Tuning a minibinder against a Shewanella MafI family immunity protein

A phenylalanine sits on a helix of the target, a MafI family immunity protein from Shewanella, with hydrophobic side chains beside it and acidic ones nearby. A 72-residue minibinder is modelled against this mostly helical surface. All structures and binding outcomes here are computed, and none is measured.

The target sequence, which may be one domain of the protein, is: MKAGFKVKNIDEQIRNLLASATCGLSDFDVKNASEFIDHNEFGVAFELICDQLYENESQISSELIADISRIAKLMQLEDNSWSFLKENVG

The starting binder is: MVTIEEAERLIRIIVASDRPSRFMLRQLEAIEEALEAAEEEGVPIDQDRLETIAAVLRRMMAHKYGAAEVAQ

Predicted starting complex, target first:
């Protein structure tokens, strides 16, 4: 059952993404994203991370954007959920 | 208790607030769509999701709108 595997792995993947994104997020953003993860709201957590990286005008490393892209694919999200962050890559 | 009524109150508070964040507006849209689907089509509300979103939105409102006033 592929869906069950993706949900379990996505927990670890989203937590790792959050850890990688911490430089571009406030402690408050990290706390809120963690709460969504703890309640299995992985899609909402992903959206919060991306939205707050954008809102904060955070500089996005090529490694971070690659991780964001990979996780969006795992979650079957459309590219427009994160692709606006490409403007901040540097 | 986080209920449909609490979600509706949260929507009103955020809509009346000054400069809600992009994320807050996105989640309000999702909540409004879920409430409309429940009312008009009988679609069940995902209570766990609603409660988690509401808790975070209330915390974000307190932090952004007037955290010092709320923390008093």
């Amino acid at each position: 059952m592929k869906a069950g595997f993706k949900v379990k792995n996505i927990d670890e993947q989203i937590r790792n993404l959050l850890a990688s994104a911490t430089c571009g997020l406030s402690d408050f953003d990290v706390k809120n994203a963690s709460e969504f993860i703890d309640h299995n709201e992985f899609g909402v957590a992903f959206e919060l991370i991306c939205d707050q990286l954008y809102e904060n005008e955070s500089q996005i490393s090529s490694e971070l954007i690659a991780d964001i892209s990979r996780i969006a694919k795992l979650m079957q999200l459309e590219d427009n959920s994160w692709s606006f962050l490409k403007e901040n890559v540097g | 208790m986080v209920t449909i009524e609490e979600a509706e109150r949260l929507i009103r508070i955020i809509v009346a607030s000054d400069r809600p964040s992009r994320f807050m507006l996105r989640q309000l849209e999702a909540i409004e769509e879920a409430l409309e689907a429940a009312e008009e089509e009988g679609v069940p509300i995902d209570q766990d999701r609603l409660e988690t979103i509401a808790a975070v939105l209330r915390r974000m409102m307190a932090h952004k709108y007037g955290a010092a006033e709320v923390a008093q």

That phenylalanine is the target's Phe36, and the binder faces the site mainly with its second and third helices. Each round makes one mutation in the current lead, the best design so far, and compares the two.

Round 1 evaluates Leu28→Ala, at a position in the binder's second helix that has no lasting contact with the target. The resulting binder is predicted to be much tighter than the starting design and becomes the current lead. Alanine makes no lasting contact either, so the contacts do not explain the gain. Its small size or preference for helices may help the binder's own fold.

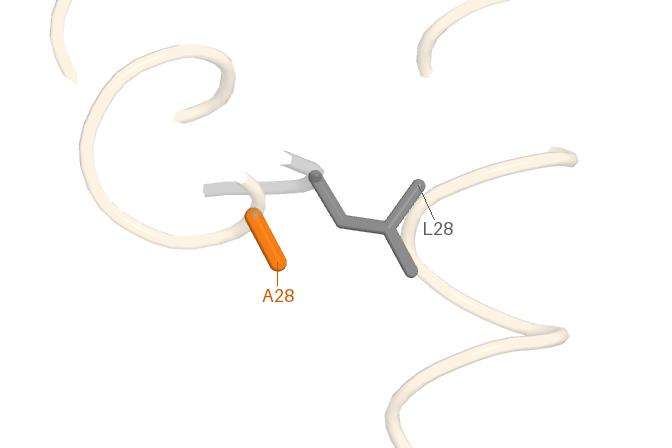
Leu28→Ala, with the old side chain gray and the new one orange; target residues, blue in these close-ups, are too distant to appear here. Throughout, dashed lines are the polar contacts of just the one model drawn; the discussion ignores those that don't recur across predictions.

In round 2 the mutation is Ile53→Phe, in the third helix, where isoleucine rests against the target's Phe36 and Val44. Predicted binding weakens, and isoleucine stays. The ring keeps those partners and reaches the target's Glu41, but the binder's Met60 loses the target's Leu48. A bulky residue here probably nudges the helix out of its fit.

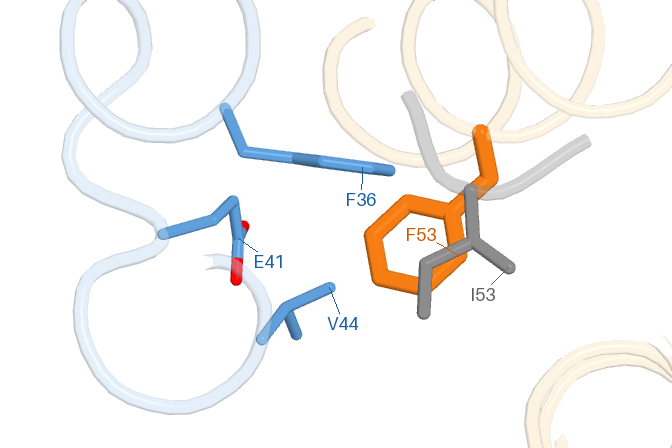
Ile53→Phe beside the target's Phe36, Glu41 and Val44.

Round 3 tries Val56→Met, one turn along, where valine touches the target's Asn32 and Phe36. Should it be adopted, the target is expected to be held more weakly, so it is set aside. Methionine adds contact with the target's Glu35, yet a long, flexible chain may sit less well here than a compact, branched one.

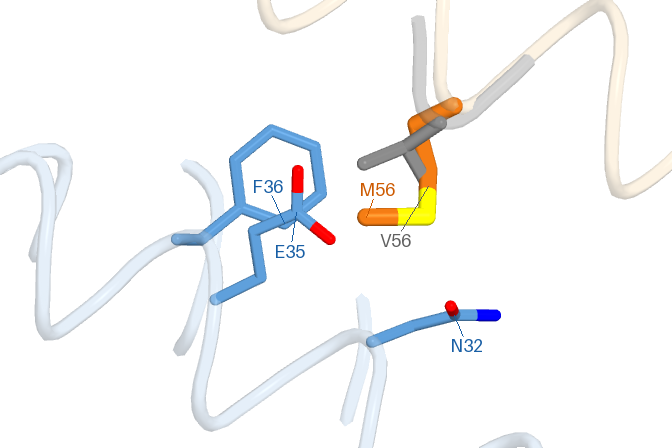
Val56→Met with the target's Asn32, Glu35 and Phe36.

Round 4 makes Met60→Leu, at a third-helix position lying against the target's Phe28 and Leu48. The computed verdict is steady binding, and the current lead stands. Leucine keeps the same partners, suggesting that either hydrophobic side chain serves. Elsewhere, the target's Asp51 trades its salt bridge with the binder's Arg26 for hydrogen bonds to the binder's Ser21 and Arg22 backbone.

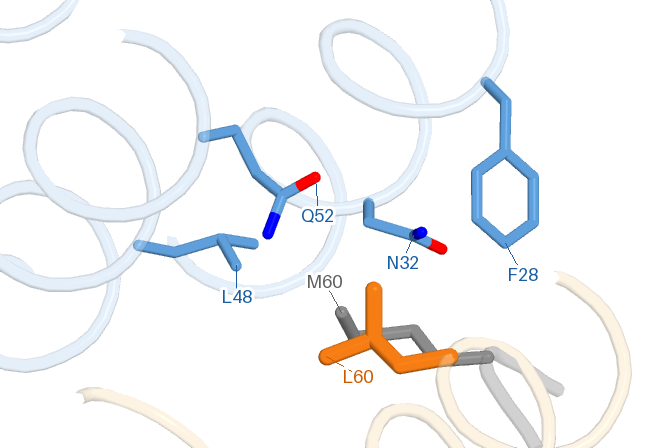
Met60→Leu among the target's Phe28, Asn32, Leu48 and Gln52.

Round 5 evaluates Arg22→Glu in the second helix, where arginine lies along the target's Asp51 and Phe84 and forms a salt bridge with Asp51. The resulting binder is predicted to be looser and is dropped. Glutamate only grazes Asp51, and the binder's Arg26 also loses its bridge to that residue. Removing the positive partner of an acidic group is the likely cost.

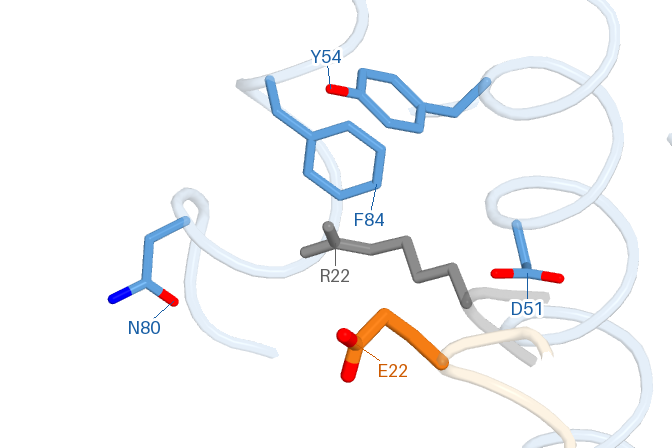
Arg22→Glu near the target's Asp51, Tyr54, Asn80 and Phe84.

In round 6 the mutation is Phe23→Tyr, at a second-helix ring nestled among the target's Phe36, Val44, Glu47, Leu48 and Asp51. Predicted binding weakens sharply, and phenylalanine stays. Tyrosine loses Val44 while keeping the other partners. The pocket seems closely fitted to phenylalanine, with little tolerance for an added polar hydroxyl.

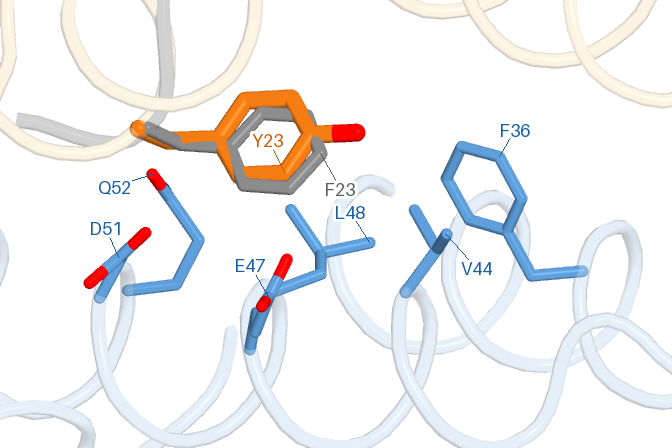
Phe23→Tyr among the target's Phe36, Val44, Glu47, Leu48, Asp51 and Gln52.

Round 7 tries Phe23→Leu, putting a smaller hydrophobic residue in the same pocket. Should it be adopted, the target is expected to be held far more weakly, so it is rejected. Leucine reaches only the target's Glu47 and Leu48, and the binder's Gln27 loses its hydrogen bond to Glu47. Leucine apparently cannot fill the space the ring occupies.

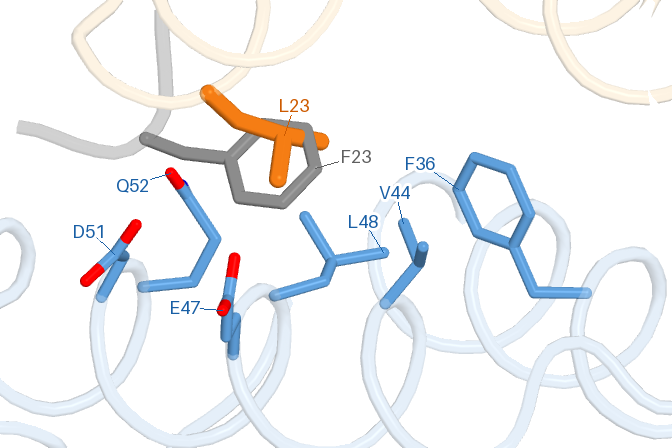
Leu23 replacing phenylalanine near the target's Phe36, Val44, Glu47, Leu48 and Asp51.

Round 8 makes Arg22→Met, exchanging the partner of the target's Asp51 and Phe84 for a long, uncharged chain. The computed verdict is much worse binding, and arginine stays. Methionine just brushes the target's Asp51 and Glu55, the binder shifts position, and its Arg26 loses the bridge to Asp51. Since a neutral residue also suffers, the glutamate result probably reflects the missing arginine more than charge repulsion.

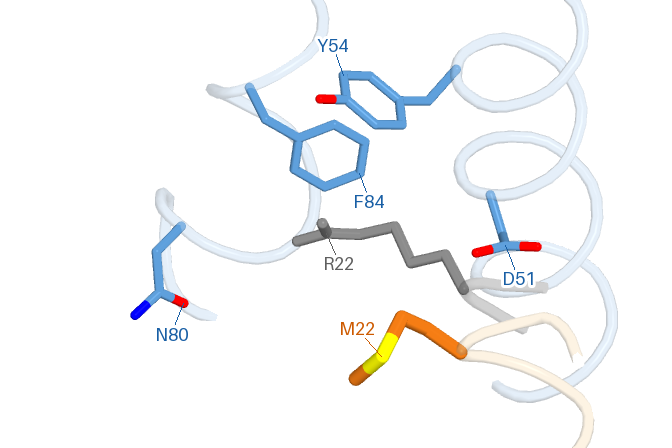
Arg22→Met near the target's Asp51, Tyr54, Asn80 and Phe84.

Round 9 evaluates Val56→Lys, bringing a positive charge to the position that touches the target's Asn32 and Phe36. The resulting binder is predicted to be far looser and is discarded. It cannot be placed reliably on the target, so its contacts are unknown. Lysine is long and flexible like methionine, and may also pay for burying a charge beside an aromatic ring.

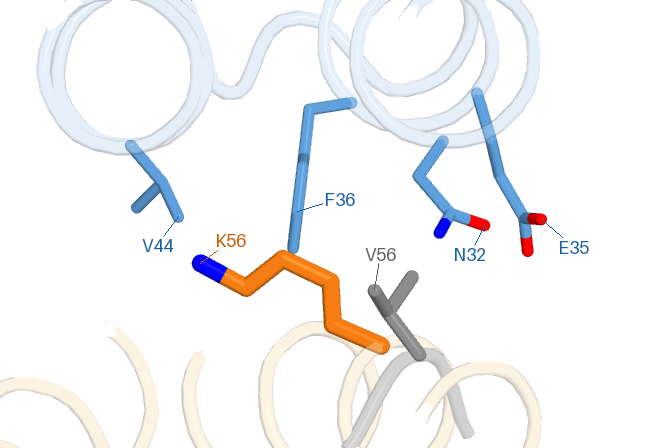
Val56→Lys, laid onto the earlier design's pose, with the target's Asn32, Glu35, Phe36 and Val44.

In round 10 the mutation is Thr52→His, in the third helix, where threonine meets the target's Phe36 and His39. Predicted binding weakens, and threonine stays. Histidine keeps these partners and also touches and hydrogen-bonds to the target's Glu35. The contacts alone do not explain the loss, though the ring may be too bulky here.

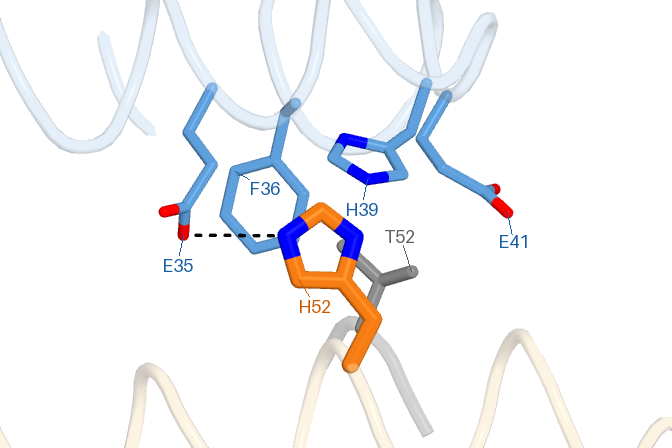
Thr52→His with the target's Glu35, Phe36, His39 and Glu41.

Round 11 tries Gln27→Arg, at a second-helix residue that hydrogen-bonds to the target's Glu47. Should it be adopted, the target is expected to be held about equally tightly, so the current lead stands. Arginine forms a salt bridge with Glu47 and touches the target's Val44. Exchanging one polar interaction for another seems to bring little net benefit.

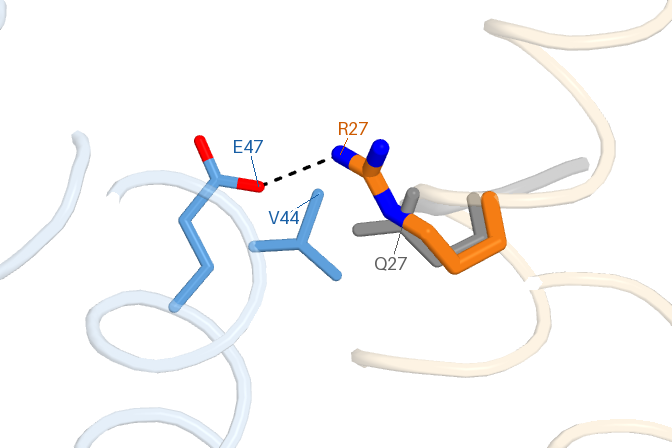
Gln27→Arg beside the target's Val44 and Glu47.

Round 12 makes Phe23→Glu, replacing the ring held between the target's hydrophobic residues and its Glu47 and Asp51. The computed verdict is much worse binding, and the mutation is dropped. No dependable bound arrangement emerges. A carboxylate would leave the pocket poorly filled and would probably be repelled by its acidic rim.

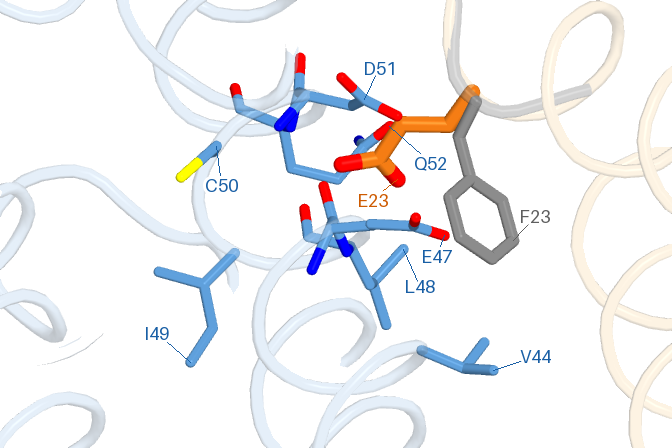
Phe23→Glu, laid onto the earlier design's pose, near the target's Val44, Glu47, Leu48 and Asp51.

Round 13 evaluates Phe23→Met, offering that pocket a flexible hydrophobic chain. The resulting binder is predicted to be far looser, and phenylalanine is kept. Methionine reaches the target's Phe36, Val44 and Leu48 but misses Glu47 and Asp51, and the binder's Gln27 loses its hydrogen bond. Taken together, the substitutions here suggest that the ring's shape matters as well as its hydrophobicity.

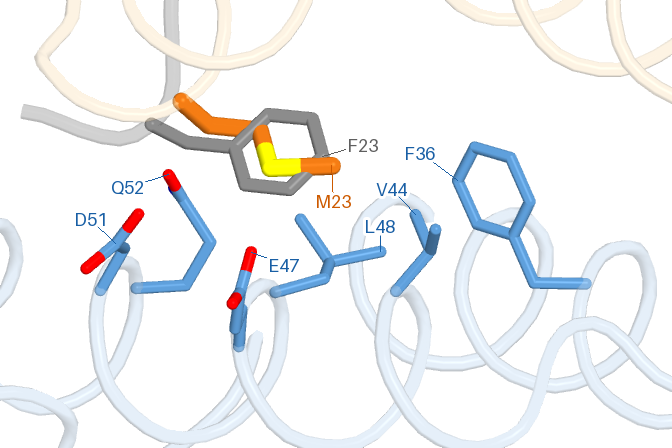
Phe23→Met among the target's Phe36, Val44, Glu47, Leu48, Asp51 and Gln52.

In round 14 the mutation is Ile53→Val, shortening the side chain that rests against the target's Phe36 and Val44. Predicted binding improves, and this design, which also carries Ala28, becomes the current lead. Valine has the same partners, so the contacts give no direct explanation. Alongside the phenylalanine result, the gain suggests a cramped spot where a smaller residue lets the helix settle.

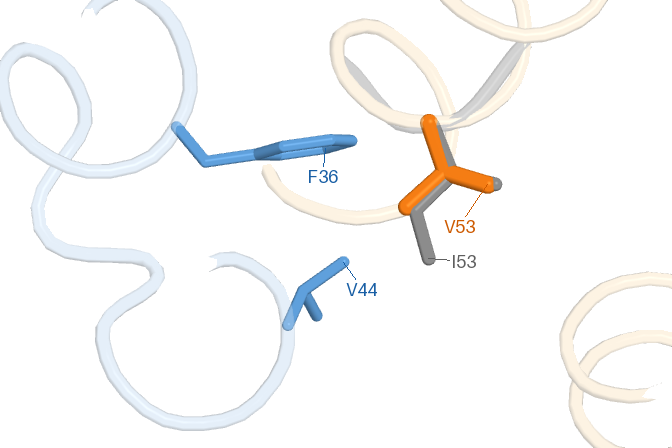
Ile53→Val against the target's Phe36 and Val44.

Round 15 tries Arg59→His in the third helix, where arginine lies against the target's Phe28, hydrogen-bonds to Asn32 and forms a salt bridge with Glu35. Should it be adopted, the target is expected to be held more weakly, so arginine stays. Histidine keeps only Phe28, probably lacking the reach and charge for the polar partners. The binder's Arg22 also loses its bridge to the target's Asp51, although new hydrogen bonds form there.

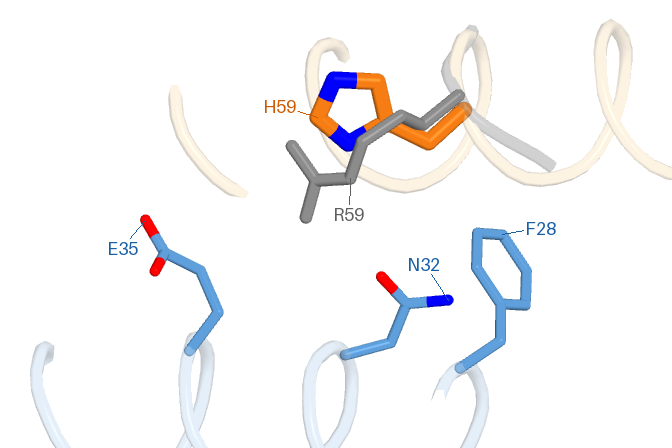
Arg59→His with the target's Phe28, Asn32 and Glu35.

Round 16 makes Arg22→Gln; in the current lead this arginine touches the target's Tyr54 as well as Phe84 and its salt-bridge partner Asp51. The computed verdict is worse binding, and the mutation is set aside. Glutamine retains only a backbone hydrogen bond to Asp51, and the binder's Arg26 loses a hydrogen bond to the target's Ser81 backbone. The position seems to need arginine's combination of reach and positive charge.

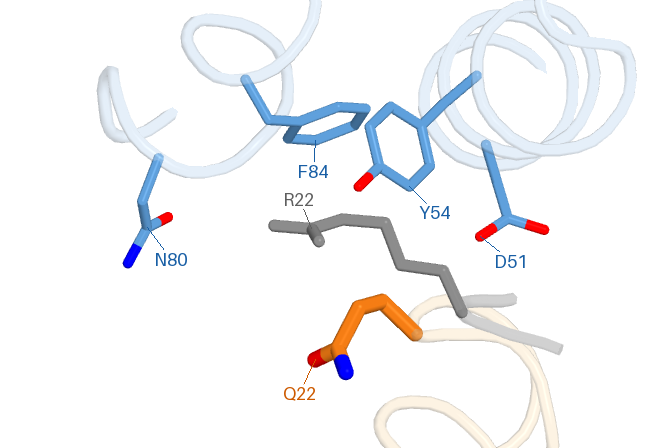
Arg22→Gln near the target's Asp51, Tyr54, Asn80 and Phe84.

Round 17 evaluates Thr52→Ser, removing a methyl group from the residue beside the target's Phe36 and His39. The resulting binder is predicted to be about as tight as the current lead, which stands. Serine keeps Phe36 but loses His39, while the binder's Arg49 gains the target's Val44. This position appears to tolerate shrinking better than enlargement.

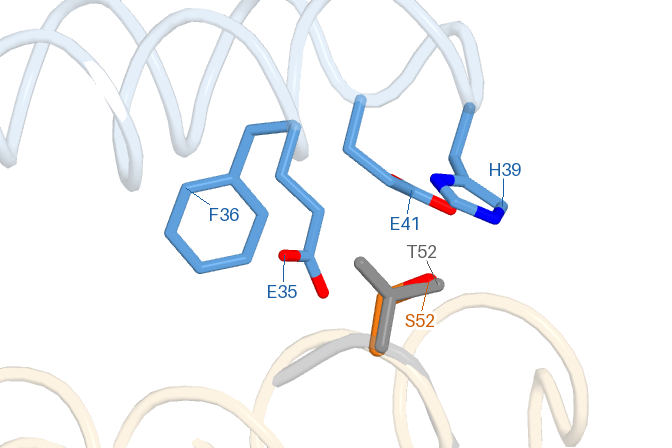
Thr52→Ser with the target's Glu35, Phe36, His39 and Glu41.

In round 18 the mutation is Val56→Ile, slightly enlarging the residue against the target's Asn32 and Phe36. Predicted binding is essentially unchanged, and valine stays. Isoleucine adds the target's Glu35, just as methionine does, but without the penalty. The difference plausibly lies in the compact, branched shape it shares with valine.

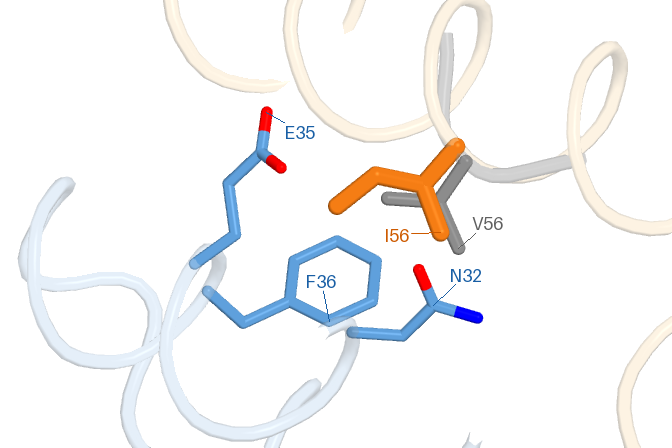
Val56→Ile with the target's Asn32, Glu35 and Phe36.

Round 19 tries Arg26→Glu in the second helix. This arginine lies against the target's Glu47 and Ser81, forms salt bridges with Glu47 and Asp51, and hydrogen-bonds to the Ser81 backbone. Should the mutation be adopted, the target is expected to be held far more weakly, so it is rejected. Glutamate loses these interactions and puts a negative charge near Glu47, probably turning attraction into repulsion.

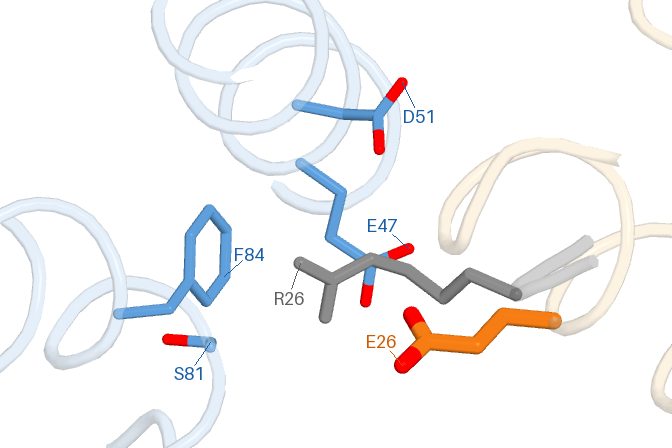
Arg26→Glu near the target's Glu47, Asp51, Ser81 and Phe84.

The best design overall carries Leu28→Ala and Ile53→Val. It has a confidently modelled interface and is predicted to bind far better than the starting design.

Its sequence is: MVTIEEAERLIRIIVASDRPSRFMLRQAEAIEEALEAAEEEGVPIDQDRLETVAAVLRRMMAHKYGAAEVAQ

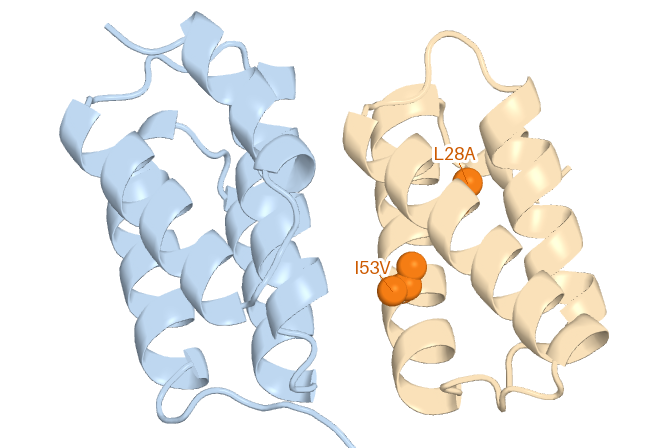
The final complex, with the target pale blue, the binder pale orange and the side chains that differ from the start as orange spheres.

Against this target, the predictions favor phenylalanine at binder position 23, filling the pocket formed by the target's Phe36, Val44, Glu47, Leu48 and Asp51. Tyrosine, leucine, methionine and glutamate are all to be avoided there. They also favor arginines facing the target's acidic groups: position 22 for Asp51, position 26 for Glu47 and Asp51, and position 59 for Glu35 and neighboring Asn32. Every tested replacement of these arginines weakens predicted binding, whereas position 27 accepts either glutamine or arginine.

Around the target's Phe36, the predictions favor compact side chains on the binder: threonine or serine at 52, valine at 53, and valine or isoleucine at 56. Rings at 52 or 53 and long, flexible chains at 56 are best avoided, even when they add contacts. Methionine or leucine suits binder position 60, against the target's Phe28 and Leu48, and alanine is favored over leucine at binder position 28, away from the interface.